# Reading a minibinder's interface, substitution by substitution

A loop arginine, surrounded by binder residues, is the landmark of this site on a DUF433 domain-containing protein from Herpetosiphon. The binder is a helical minibinder of 93 residues. All structures here are computed, and every statement about binding is inferred from them, not measured.

Target: MMMNIEDFFEFRADGAIRIRGHRIDLAHILPYYHDGYSPEMIGLEFPSLPLTTIYAAILYYLSNQVRVDAYMETYFASAQAAITAHEAQATSPVSQRLVMRRNQAA

Starting binder: SDFEELLKEIIKKIKDFLIEEEGMSRRQAEDFLSAFEDVFEEEGADKYEDKEKFKKLIEEFLDEVKFIAEHHSEGSSDDIEEFIENIMDLIDN

Substitutions always refer to the binder. Each variant is compared with the running best, initially the starting binder.

## G75D

Does G75D impair binding to the target?

Prediction: No; binding stays about the same. The binder's loop glycine makes a backbone hydrogen bond to the target's landmark, R23. Aspartate keeps it and adds salt bridges to target R12 and R18. The charges match, yet bring no clear gain, so the running best is unchanged.

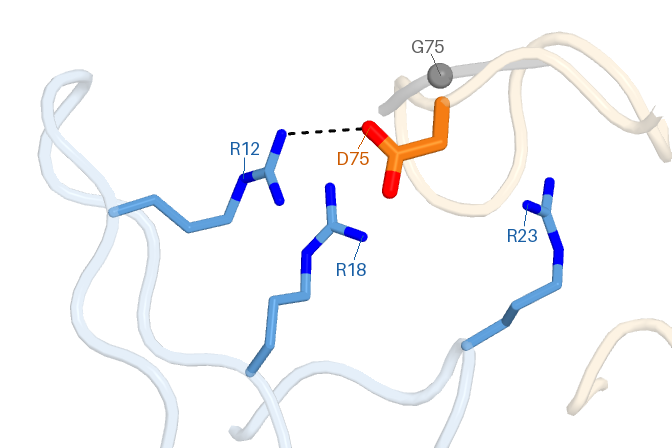
G75D beside target R12, R18 and R23, with the old residue in gray, the new in orange and the target's in blue. Here and below, any dashes link polar atoms that lie close in one sampled model; the text follows the consensus of the predictions, so the two can differ.

## E21N

Does the E21N variant bind more tightly or more loosely than the running best?

Prediction: More loosely. In the binder's first helix, E21 only grazes target R23, while asparagine makes a backbone hydrogen bond to it. The contacts do not explain the setback, and E21 stays.

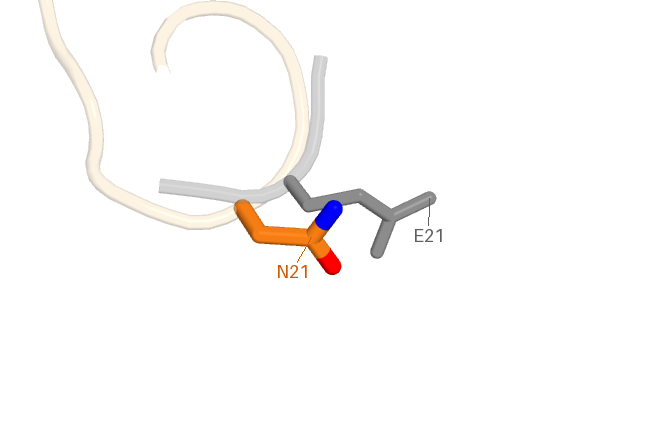
E21N, with no target residue near enough to be drawn.

## R26E and E42V

Would the variant with R26E and E42V bind better or worse than the running best?

Prediction: Far worse, with no reliable placement on the target. Both positions lie in the binder's second helix. R26 packs against target E45 and shares a backbone hydrogen bond with it, while E42 forms a salt bridge with target R97. The substitutions put an acid beside an acid and remove a charge pair. Either could be responsible, and neither is kept.

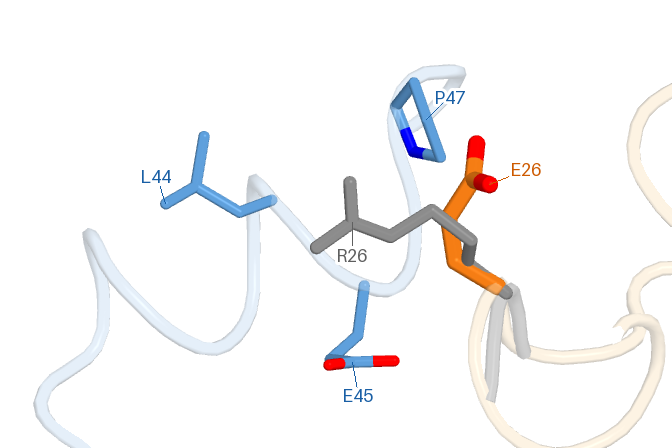
R26E near target L44, E45 and P47.

## R26Y and A69I

Are R26Y and A69I together an upgrade for binding?

Prediction: No, a downgrade. Tyrosine preserves the packing and backbone pairing with target E45 and adds another hydrogen bond there. In the third helix, isoleucine brushes target R23 just as alanine does. Binder S25 and E64 gain contacts with target E45 and S95, respectively. Losing a positive charge near E45 may outweigh these additions, but the pair cannot be separated. Both are dropped.

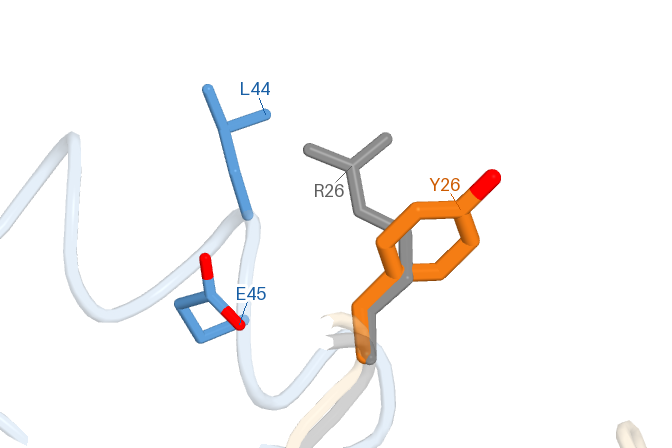
R26Y beside target L44 and E45.

## E22K

Does E22K impair binding?

Prediction: Yes, binding is impaired, and the pose becomes uncertain. E22, in the binder's first helix, forms a salt bridge with target R23. Lysine reverses the charge, probably turning attraction into repulsion. Glutamate stays.

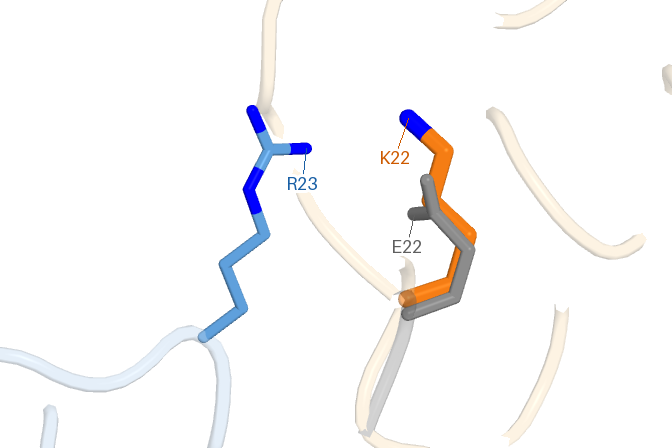
E22K next to target R23.

## R27M, E60R, E64Y and A69V

Do R27M, E60R, E64Y and A69V make binding tighter or looser?

Prediction: Looser. In the second helix, M27 keeps the backbone hydrogen bond to target E45 and adds packing. In the third, R60 still touches target S92 but loses E60's packing on V94. Y64 gives up E64's hydrogen bond to target H86 and its packing on S95, bonding instead to target E87 and R102. V69 gains a backbone bond to target R23. The losses along the target's V94 helix may matter, but no one substitution can be blamed, and all are discarded.

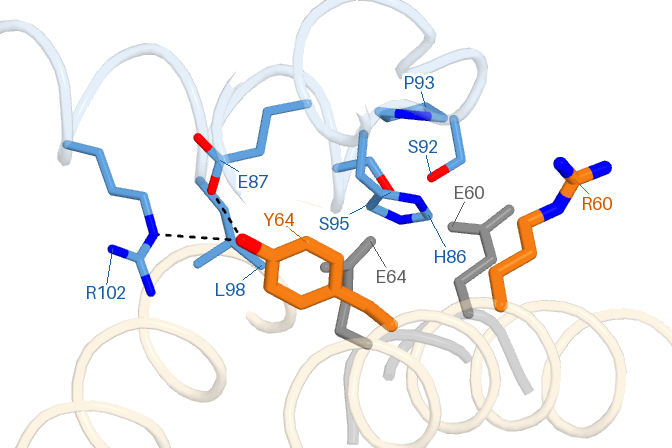
E64Y and E60R among target H86, E87, S92, S95, L98 and R102.

## R26S, R27H, A69L and S77A

Would a variant carrying R26S, R27H, A69L and S77A bind better or worse?

Prediction: Far worse, and no dependable pose emerges. The binder's R26 and R27 both hold target E45 through backbone hydrogen bonds, while A69 skims target R23 and the loop residue S77 packs against it. Removing two positive charges near E45 is a plausible cause, though both patches change at once. Nothing carries forward.

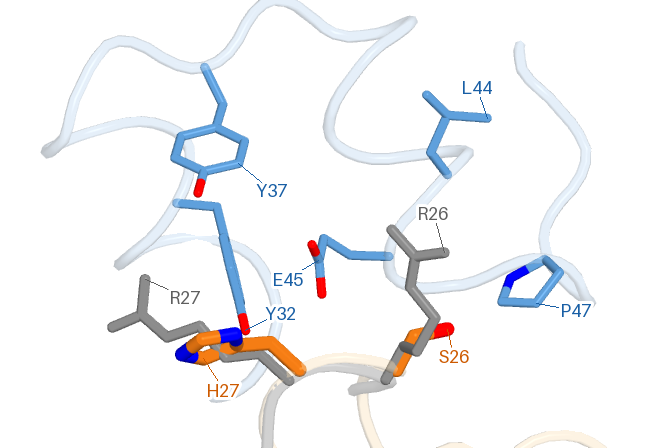
R26S and R27H near target Y32, Y37, L44, E45 and P47.

## M24K, R26Y, R27W and V39S

Is the combination of M24K, R26Y, R27W and V39S an upgrade?

Prediction: No, a large downgrade, with the binder's position left unresolved. The binder's loop residue M24 lightly touches target E45 and F46, and V39 in the second helix packs on target R97. Both become polar, while bulky aromatics replace the arginines at target E45. Lost nonpolar packing, lost charge or crowding could each contribute. The running best stands.

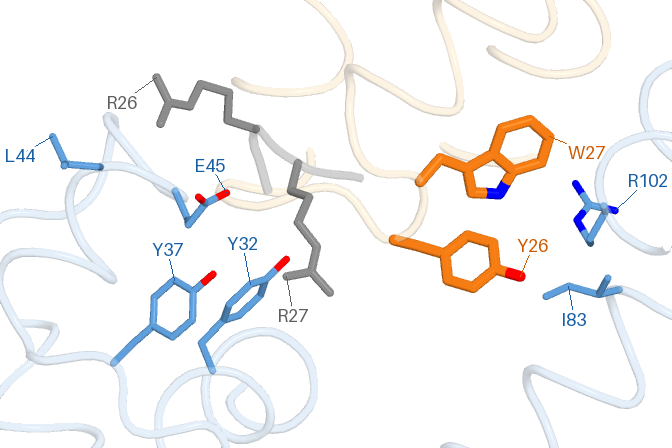
R26Y and R27W laid onto the earlier design's pose, with target Y32, Y37, L44 and E45 among the residues drawn.

## E60Q and S73A

Do E60Q and S73A impair binding?

Prediction: No, they improve it. Glutamine retains E60's packing on target S92 and V94 and adds a hydrogen bond to the V94 backbone. Its amide can donate to a carbonyl, which a charged glutamate cannot. In the binder's loop, alanine loses serine's bond to the backbone of target R23 but keeps its own backbone bond and packing there. The pair shares the credit, and this variant becomes the running best.

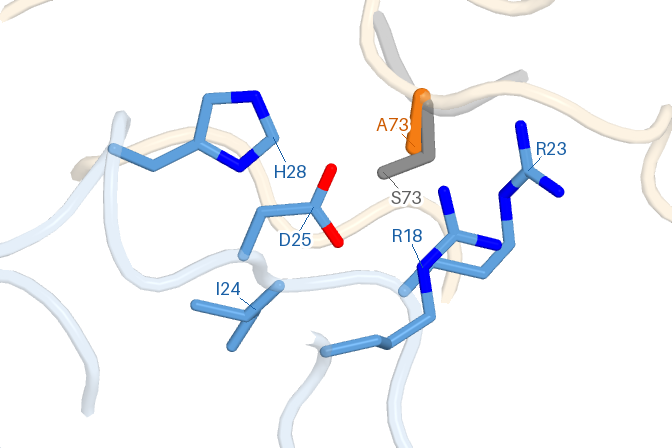
S73A near target R18, R23, I24, D25 and H28.

## E22Q and A73Y

With E22Q and A73Y, is binding tighter or looser than in the running best?

Prediction: Looser. Neutral glutamine loses the salt bridge to target R23. Tyrosine loses alanine's packing and backbone bond there, only skimming target R18 and R23. Binder D79 picks up a salt bridge to R23, but backbone bonds disappear from binder A69 to R23 and from binder H72 to target H28 and Y75. The large ring may displace the loop, compounding the lost charge. Neither is kept.

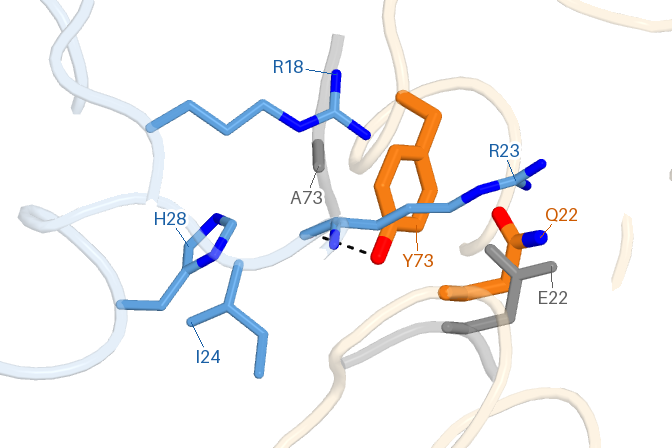
A73Y and E22Q around target R18, R23, I24 and H28.

## E22D and H72Q

Would the variant with E22D and H72Q bind better or worse?

Prediction: Far worse. Aspartate keeps the charge but is shorter, and makes only glancing contact with target R23. In the binder's loop, Q72 hydrogen-bonds to target H28 but lacks histidine's packing there and its backbone bonds to target H28 and Y75. Binder A73 and G75 also lose their hold on R23, and new hydrogen bonds from binder E21 and S34 do not compensate. Reach and shape may both matter. The pair is dropped.

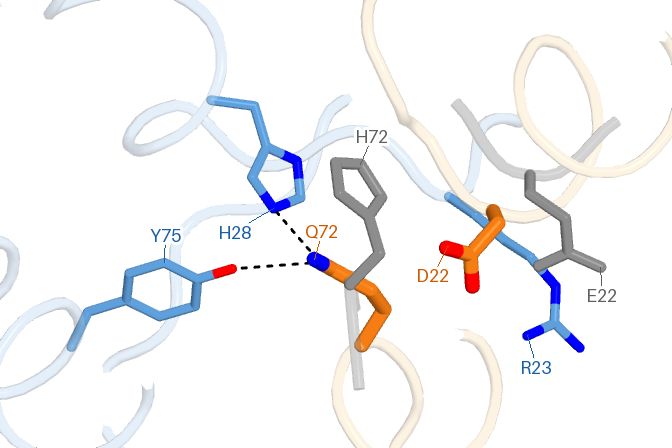
H72Q and E22D with target R23, H28 and Y75.

## E20Y, E42R, E64N and H72V

Is the set E20Y, E42R, E64N and H72V an upgrade?

Prediction: No, a steep downgrade that yields no trustworthy pose. Binder E20, in the first helix, has no stable target contact, but the others do. E42R sets a positive charge against target R97, E64N shortens the residue that bonds to target H86, and H72V removes the ring resting on target H28. Any could contribute, and none is retained.

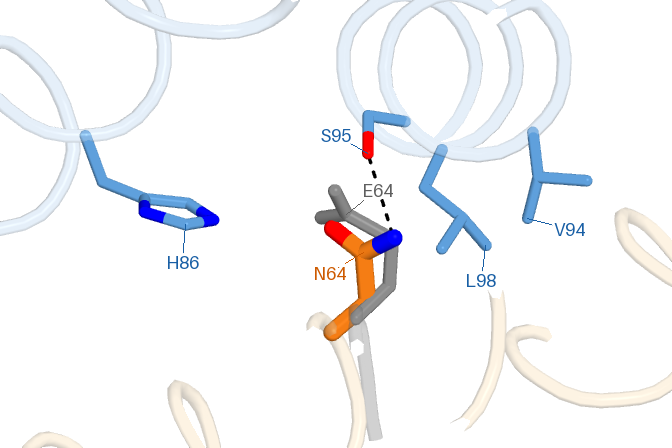
E64N among target H86, V94, S95 and L98.

## E5K, E74Q, G75D and S76P

Do E5K, E74Q, G75D and S76P impair binding?

Prediction: No, binding improves. Position 5, in the first helix, makes no lasting target contact before or after. In the loop, E74Q removes a negative charge near target D14 and packs on target Y75. Binder D75 forms salt bridges with target R12, R18 and R23. P76 makes a backbone bond to R23, which serine only grazes, while binder A73 loses its own. Binder H71 gains packing on target A79 and I83, and binder S34 bonds to target R101.

Since G75D alone changes little in the starting binder, it may need this context, perhaps a neutral neighbor or a loop stiffened by proline. All four enter the new running best.

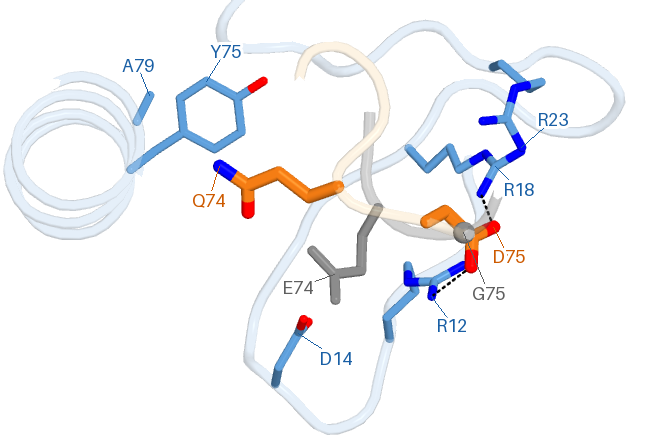
E74Q and G75D with target R12, D14, R18, R23, Y75 and A79.

## E70D

Does E70D make binding tighter or looser?

Prediction: Tighter. In the third helix, E70 just brushes target R23, and aspartate has no persistent contact. Elsewhere, binder D38 packs on target R101, F67 packs on target A82, and Q60 regains its bond to the target's V94 backbone. Binder E64 and H71 lose some packing. The effect seems indirect, perhaps a small shift in how the binder sits. This variant becomes the running best.

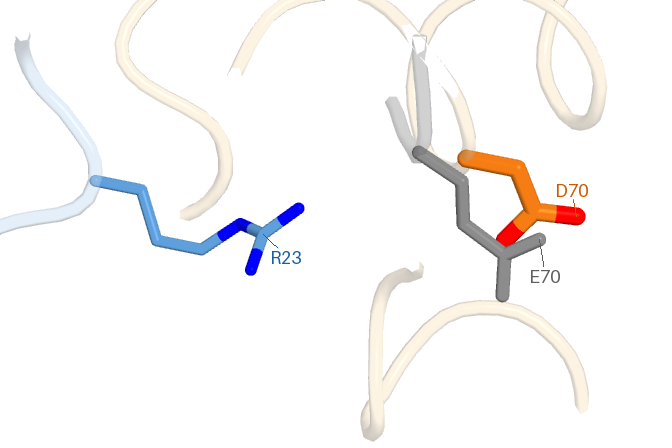
E70D near target R23.

## E42D

Would the E42D variant bind better or worse than the running best?

Prediction: Neither; about the same. The shorter acid still forms the salt bridge to target R97, although binder D38 loses its packing on target R101. Charge appears to matter more than length here. E42 stays.

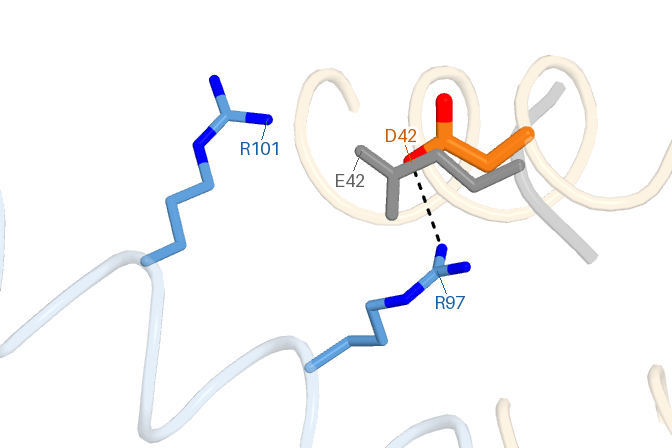
E42D with target R97 and R101.

## R26D

Is R26D an upgrade over the running best?

Prediction: No, a downgrade. In the running best, R26 also forms a salt bridge with target E45. Aspartate keeps the backbone bonds and packing but replaces that bridge with neighboring like charges. This suggests that the side chain matters even where the backbone supplies the hydrogen bonds. Arginine stays.

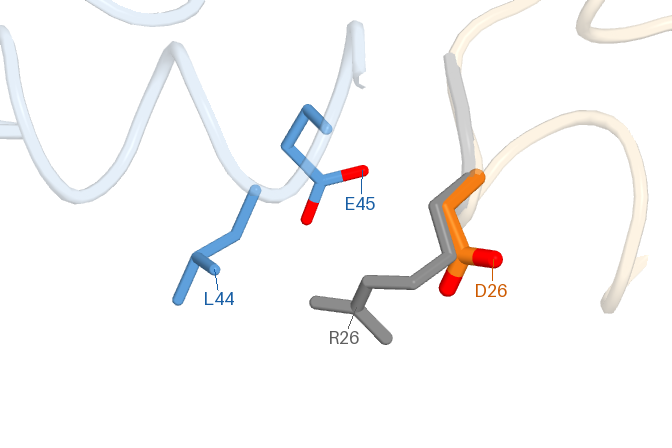
R26D beside target L44 and E45.

## The final design

The overall best is the E70D variant, which also carries E5K, E60Q, S73A, E74Q, G75D and S76P. It has a confidently modelled interface and is predicted to bind far better than the starting binder.

Final binder: SDFEKLLKEIIKKIKDFLIEEEGMSRRQAEDFLSAFEDVFEEEGADKYEDKEKFKKLIEQFLDEVKFIADHHAQDPSDDIEEFIENIMDLIDN

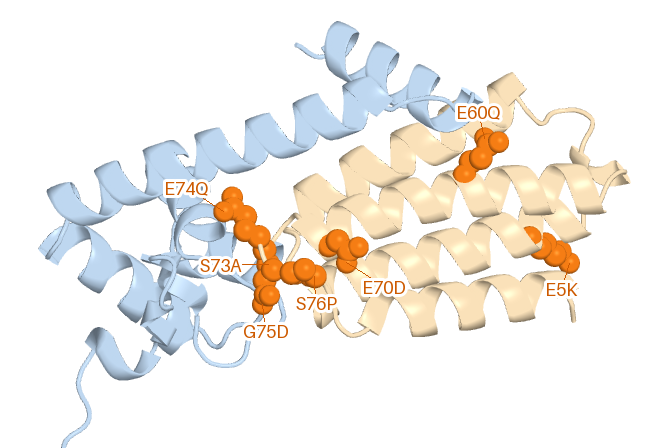
The final complex, with the target in pale blue, the binder in pale orange and side chains that differ from the start as orange spheres.

## What this target wants

Around target R23, the predictions favor glutamate at binder position 22; every variant with lysine, glutamine or aspartate there fares worse. They favor a binder loop with H72 against target H28, a small residue at 73, neutral Q74, acidic D75 facing the target's arginines, and P76. These loop preferences rest on combined substitutions.

At target E45, they favor arginine at binder position 26, with R27 alongside. Nearby, binder I19 packs on target P47, and binder S25 on target Y32 and F46.

Along the target's helices, they favor acids at binder 38, 42 and 43 facing target R101 and R97, with either length tolerated at 42. Binder Q60 and E64 supply hydrogen bonds to the target's V94 backbone and H86, while binder F36, V39, F61 and F67 provide nonpolar packing.

The predictions argue against like charges facing target R23 or E45, against bulk at binder 73, and against assuming that an added contact means tighter binding.